Nanobody variants against ribosomal protein uL1

The target is large ribosomal subunit protein uL1 from Methanoculleus marisnigri: MVDKTSIQEAVKTALSKAPERKFKESVDITVNLRNIDMSQPKNRIDETIHLPNGFDNVKIAVLGKGDIVTQAKEVNVDLIIGPEEIERLGGEPREARKVAGEYRFFLAETAMMPLVGRYLGVRLGPRGRMPMPVPQGMDIRPIVQRLRSSVKIRTKDKKVFHTKVGTSGMEPEQIAENIDAVLHRVESVLESGTMNIHSVYVKTTMGPAVRVI

The starting nanobody, numbered sequentially rather than by an antibody scheme, is: EVQLVESGGGVVQPGRSLRLSCAASGFSFEFSTMHWVRQAPGKGLEWIGNIFPYQFALYNPSLKSLVTISRDDSTNTLYLQMNSLRAEDTAIYYCARAYEGSGYFGDLNSLYSWGKGTLVTVSS

All structures and effects on binding described here are computed predictions, not measurements.

The first design changes the nanobody's tyrosine 54 to valine in CDR2 and arginine 97 to tyrosine in CDR3. Predicted binding is greatly reduced, so the starting sequence remains the baseline. There, Tyr54 rests against target Met138 and Ile143, while Arg97 forms a salt bridge with target Glu47 and a hydrogen bond to the Asp46 backbone. The variant cannot be placed reliably, but valine has less reach and tyrosine has no positive charge, so either substitution could be responsible.

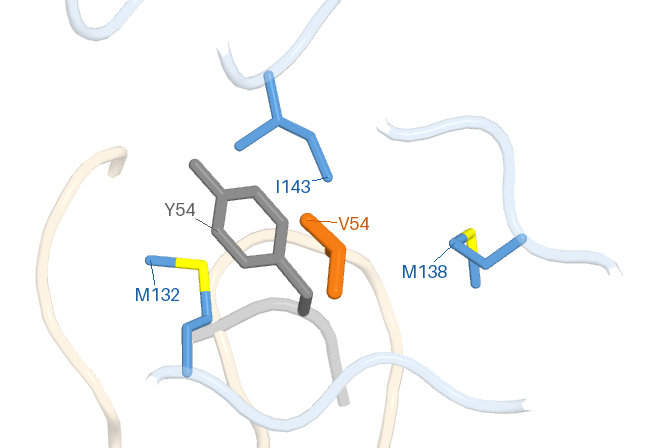
Tyrosine 54 to valine, with the old side chain in gray, the new one in orange, and target Met132, Met138 and Ile143 in blue. These views use one predicted model apiece and draw its polar contacts as dashes; some don't hold up in repeat predictions, and the text doesn't count them.

Next come phenylalanine 56 to tryptophan in CDR2 and glutamate 100 to glutamine in CDR3. Predicted binding is improved, and this design becomes the baseline. The larger ring keeps target Thr110 and Pro133 and also reaches Met113 and Pro135. Gln100 preserves a main-chain hydrogen bond to target Asp46, a hydrogen bond to Thr48 and packing against Lys152, without putting a negative charge beside Asp46. Broader packing and relief of repulsion may both contribute.

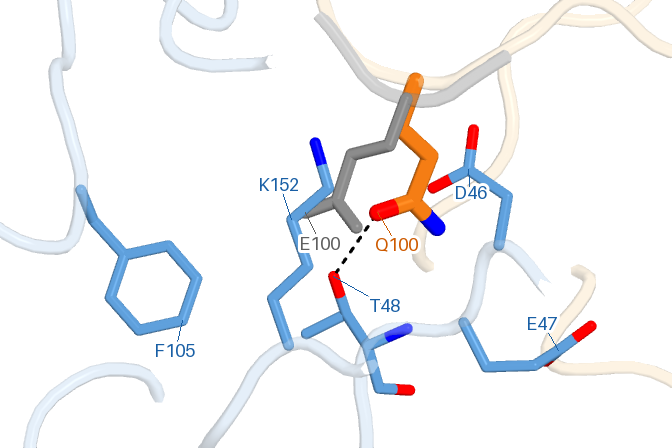
Glutamate 100 to glutamine, near target Asp46, Glu47, Thr48 and Lys152.

Changing phenylalanine 31 to tyrosine in CDR1 and arginine 97 to lysine is predicted to weaken binding sharply. In the baseline, Phe31 lies against target Thr48 and Leu147, where an added hydroxyl may be hard to bury. Lysine keeps the charge of Arg97 but may not engage target Glu47 and the Asp46 backbone at once, as a guanidinium can. No dependable model of the complex emerges to test either idea.

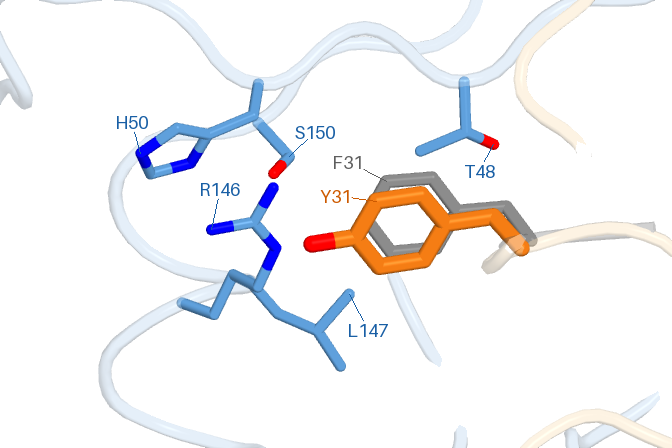
Phenylalanine 31 to tyrosine, overlaid on the baseline pose beside target Thr48, Arg146 and Leu147.

With glutamine 100 to glutamate and tyrosine 112 to alanine, both in CDR3, predicted binding is weaker. Glu100 makes salt bridges with target Arg104 and Lys152, but again sits close to the acidic Asp46. Ala112 gives up the tyrosine's contact with target Pro41, and among other shifts, binder Arg97 loses its hydrogen bond to the Asp46 backbone. The new salt bridges apparently do not cover these costs.

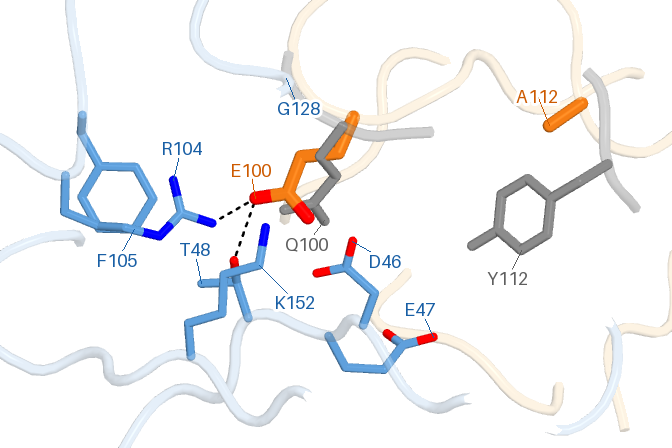
Glutamine 100 to glutamate and tyrosine 112 to alanine, with target Asp46, Arg104 and Lys152.

In CDR1, serine 28 to asparagine with phenylalanine 31 to tryptophan is expected to reduce affinity substantially. Ser28 normally hydrogen bonds to target Glu47 and the backbone of Thr48, right beside the spot that binder Phe31 occupies. Both replacements are bulkier and could crowd this closely fitted stretch, although the variant's position on the target is too uncertain to show it.

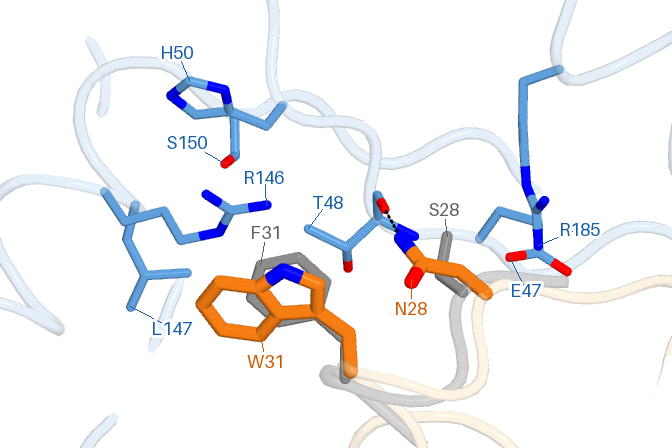
Serine 28 to asparagine and phenylalanine 31 to tryptophan, with target Glu47, Thr48, Leu147 and Arg185.

The following design combines tryptophan 56 to tyrosine with glutamine 100 to glutamate, and predicted binding is reduced. Tyr56 still meets target Thr110 and Pro133 but loses Met113 and Pro135. Glu100 keeps its hydrogen bonds while returning a negative charge to the neighborhood of target Asp46. This roughly recreates the starting chemistry at both positions, again without separating their effects.

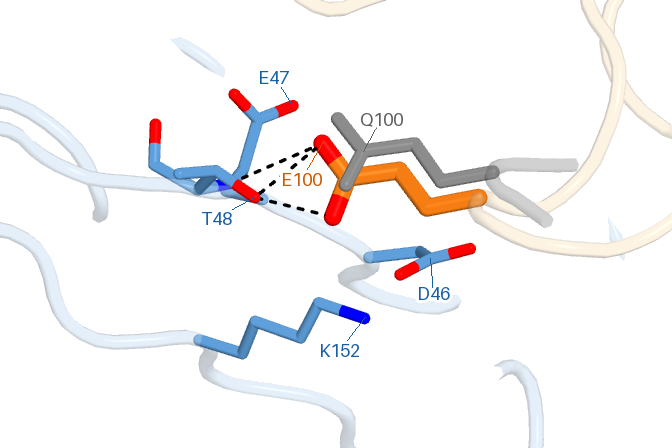
Glutamine 100 to glutamate, among target Asp46, Glu47, Thr48 and Lys152.

Phenylalanine 31 to arginine, together with glycine 101 to alanine in CDR3, is expected to hurt badly. Arginine would bring a charge to the patch at target Thr48 and Leu147 that the phenyl ring covers. Gly101 only grazes target Met130, but even a methyl group could restrict the loop's shape. Both explanations are inferred from the baseline, since the variant has no trustworthy bound structure.

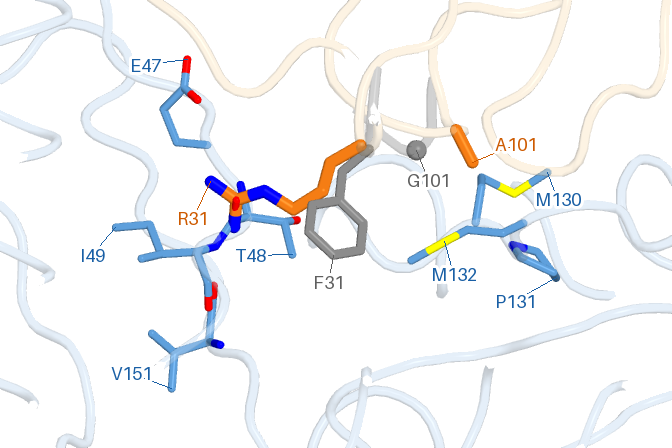
Phenylalanine 31 to arginine and glycine 101 to alanine, superimposed on the baseline pose with target Thr48, Met130 and Met132.

Two CDR3 substitutions, tyrosine 99 to arginine and tyrosine 112 to glutamate, leave predicted binding essentially unchanged, and neither is kept. Tyr99 only skims target Pro41, Arg44 and Asp46, Tyr112 leans on Pro41, and neither replacement holds a lasting contact. Elsewhere, binder Tyr54 gains a hydrogen bond to the backbone of target Pro133, while binder Arg97 and Gln100 lose theirs to Asp46. Such shifts may cancel, and neither replaced tyrosine appears essential.

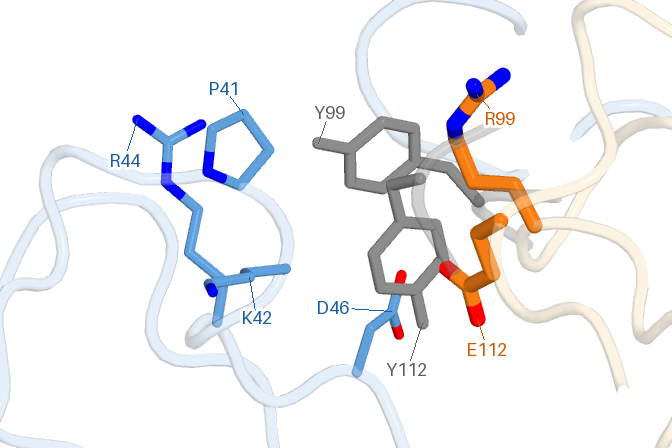
Tyrosine 99 to arginine and tyrosine 112 to glutamate, with target Pro41, Lys42, Arg44 and Asp46.

When glutamine 100 to glutamate is paired with tyrosine 112 to aspartate, predicted binding is much weaker. The design removes the ring that meets target Pro41 and adds two carboxylates to a loop facing target Asp46 and Glu47. An acid at 112 is tolerated in the previous design, alongside Arg99, so the loop's overall charge may be the problem. The modelled arrangement is too doubtful to confirm this.

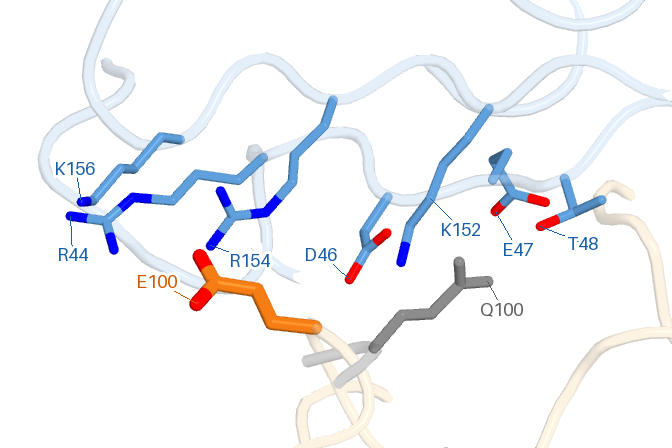
Glutamine 100 to glutamate, with target Arg44, Asp46, Glu47 and Lys152.

In CDR2, phenylalanine 52 to threonine and tryptophan 56 to leucine are together predicted to weaken binding severely. Both baseline rings press on target Pro133, and Trp56 extends over Thr110, Met113 and Pro135. Aromatic faces pair well with proline, and the smaller side chains probably cover this surface poorly, though the variant finds no convincing placement to inspect.

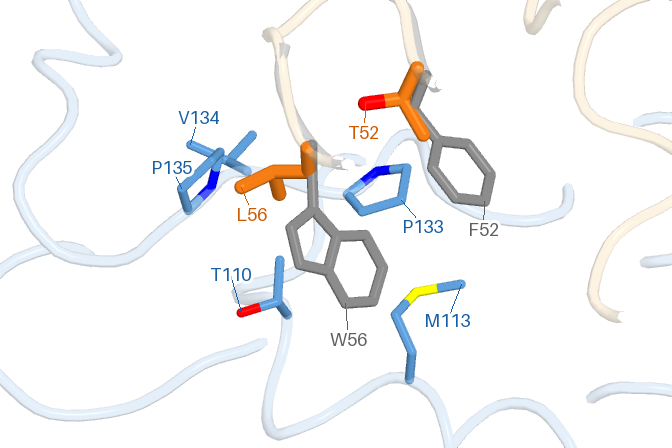
Phenylalanine 52 to threonine and tryptophan 56 to leucine, laid over the baseline pose near target Thr110, Met113, Pro133 and Pro135.

Glutamate 30 to leucine with phenylalanine 31 to leucine, both in CDR1, is expected to reduce affinity greatly. Leu30 cannot make the salt bridge that Glu30 forms with target Arg146. Leu31 remains hydrophobic but lacks the flat ring that lies on target Thr48 and Leu147. The binding mode becomes uncertain, and either loss could account for that.

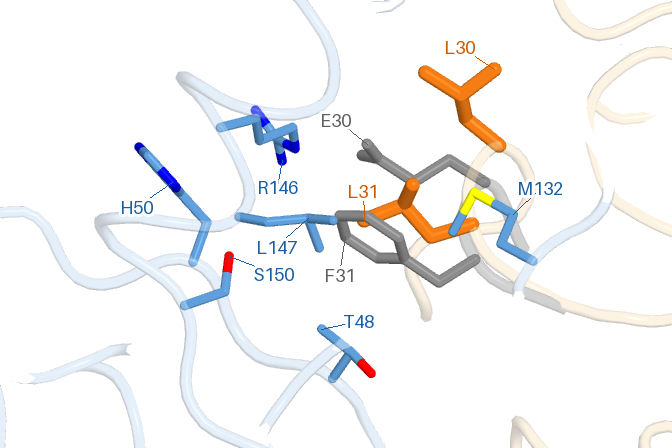
Glutamate 30 to leucine and phenylalanine 31 to leucine, beside target Thr48, Arg146 and Leu147.

Another design takes glycine 26 to isoleucine in CDR1 and glycine 101 to leucine in CDR3. Predicted binding is sharply reduced. Gly26 brushes target Arg185, Ser188 and Val189, and Gly101 brushes Met130. Such light contacts explain little, and the variant gives no reliable complex. The glycines may matter because they allow a close approach, or backbone angles that other residues disfavor.

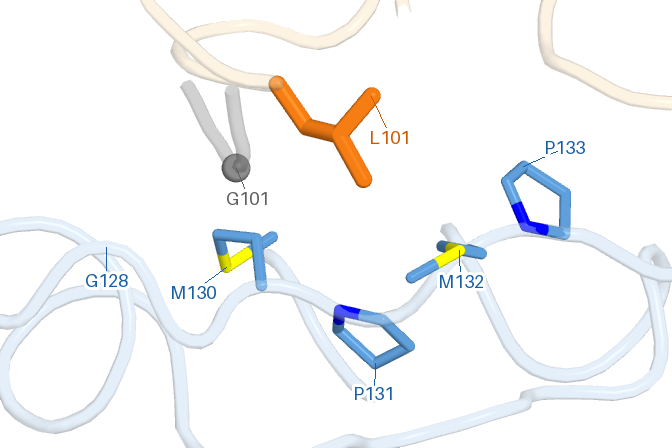
Glycine 101 to leucine, overlaid on the baseline pose by target Met130, Pro131 and Met132.

Phenylalanine 31 to serine, combined with serine 102 to aspartate in CDR3, is expected to hurt considerably. Ser102 has no persistent partner on the target, so suspicion falls on removing the ring from target Thr48 and Leu147. Like every Phe31 variant so far, this one cannot be positioned with confidence, although each carries a second substitution that could share the blame.

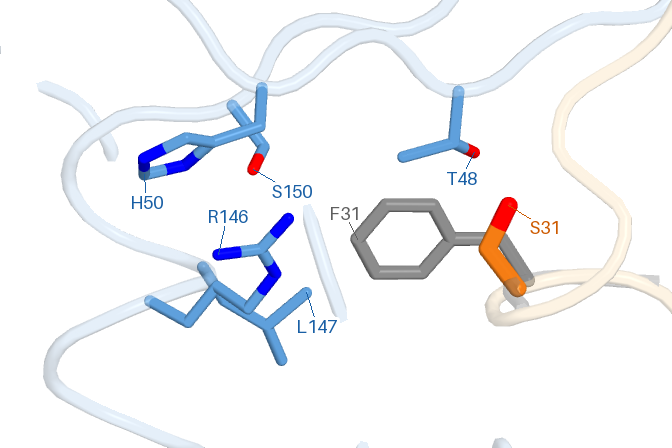
Phenylalanine 31 to serine, superimposed on the baseline pose with target Thr48, His50 and Leu147.

With tyrosine 99 to tryptophan and phenylalanine 105 to aspartate, both in CDR3, predicted binding is stronger, and both pass into the baseline. Trp99 settles against target Pro41, Arg44 and Asp46, which the tyrosine hardly reaches. Binder Gln100 adds hydrogen bonds to target Asp46 and the Glu47 backbone, while binder Tyr112 loosens from Pro41. Position 105 makes no stable contact before or after, so the larger ring is the likelier cause, though an indirect effect of the aspartate is possible.

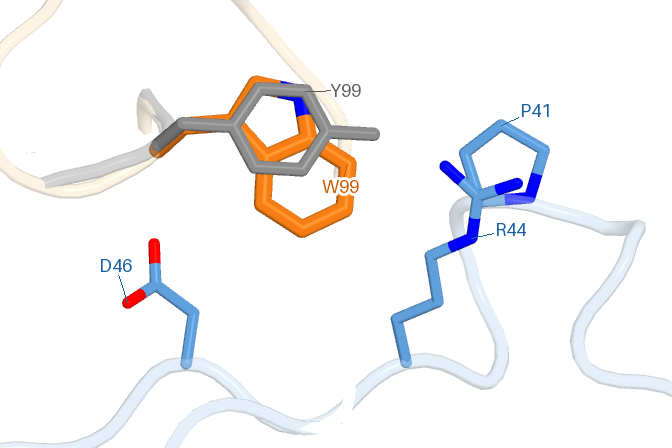
Tyrosine 99 to tryptophan, beside target Pro41, Arg44 and Asp46.

On this baseline, phenylalanine 27 to methionine and glutamate 30 to isoleucine in CDR1 are predicted to weaken binding greatly. Met27 touches target Glu47, Arg185 and Val189 as lightly as the phenylalanine does. Ile30, however, trades the salt bridge with target Arg146 for a glancing contact, and binder Gln100 loses its hold on Glu47. The missing salt bridge is the simplest explanation and fits the earlier Leu30 design, but Phe27 may also support the loop.

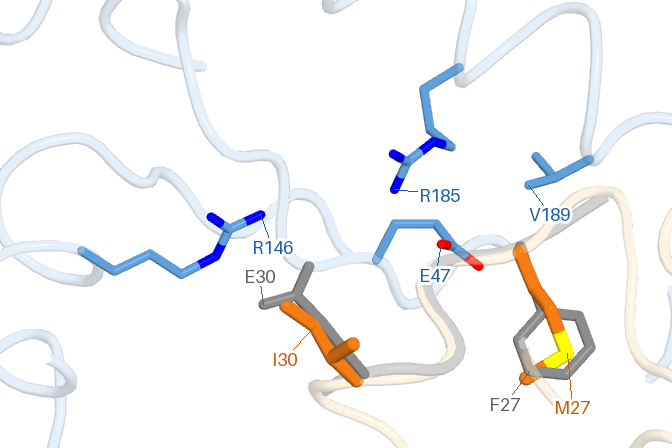
Phenylalanine 27 to methionine and glutamate 30 to isoleucine, with target Glu47, Arg146, Arg185 and Val189.

Tyrosine 54 to leucine with tyrosine 112 to lysine is expected to enhance affinity, and both are kept. Leu54 retains target Met132, Met138 and Ile143 and adds Val134, so this hydrophobic patch seems not to need an aromatic ring. Where Tyr112 makes only marginal contact, Lys112 hydrogen bonds to the backbones of target Lys42 and Arg44 and lies along Asp46, whose charge should suit it. Binder Phe31 also gains contact with target Arg146. Either substitution, or both, could supply the gain.

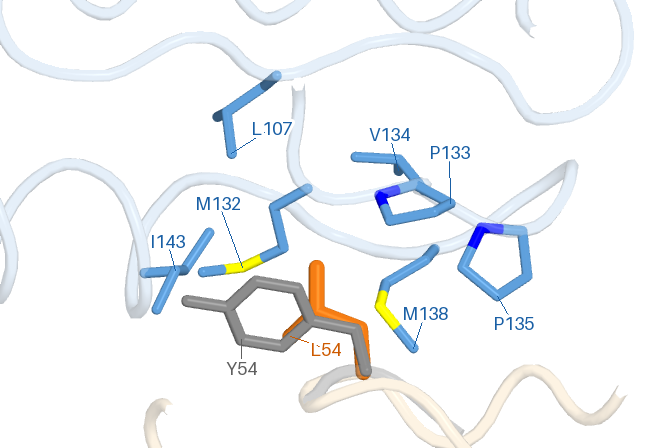
Tyrosine 54 to leucine, among target Met132, Val134, Met138 and Ile143.

This design ranks highest overall, with predicted binding far stronger than at the start. It carries Leu54, Trp56, Trp99, Gln100, Asp105 and Lys112: EVQLVESGGGVVQPGRSLRLSCAASGFSFEFSTMHWVRQAPGKGLEWIGNIFPLQWALYNPSLKSLVTISRDDSTNTLYLQMNSLRAEDTAIYYCARAWQGSGYDGDLNSLKSWGKGTLVTVSS

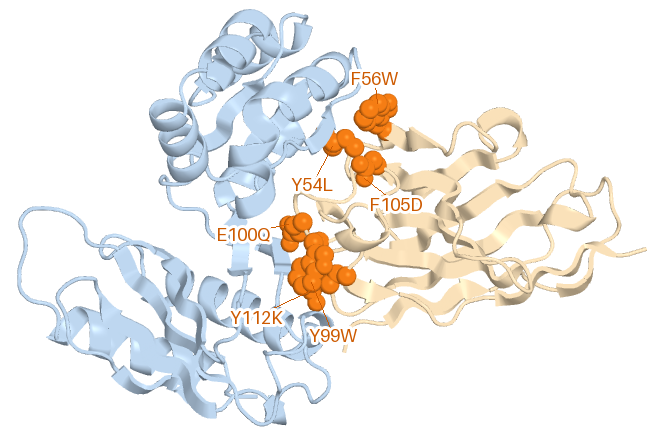
The whole final complex, with the target in pale blue, the nanobody in pale orange and side chains that differ from the start as orange spheres.

The predictions favor a binder that matches three surfaces, with the caution that every substitution is tested as part of a pair. In CDR1, they favor a small hydrogen-bonding serine at 28 for target Glu47 and Thr48, an acid at 30 for Arg146, and phenylalanine at 31 against Thr48, Arg146 and Leu147. In CDR2, they favor hydrophobic coverage: aromatic rings at 52 and 56 around target Pro133, and leucine at 54 among Met132, Val134, Met138 and Ile143.

In CDR3, the target stretch from Pro41 to Thr48 is best served in these models by arginine at 97, a broad ring at 99, a neutral amide at 100 and lysine at 112. Binder Tyr104, never varied, adds packing against target Met113 and Met130. The predictions argue against extra negative charge near target Asp46, especially from binder position 100, and against replacing the nanobody's Glu30, Phe31 or Arg97, shrinking its rings at 52 and 56, or adding bulk at Gly26 and Gly101.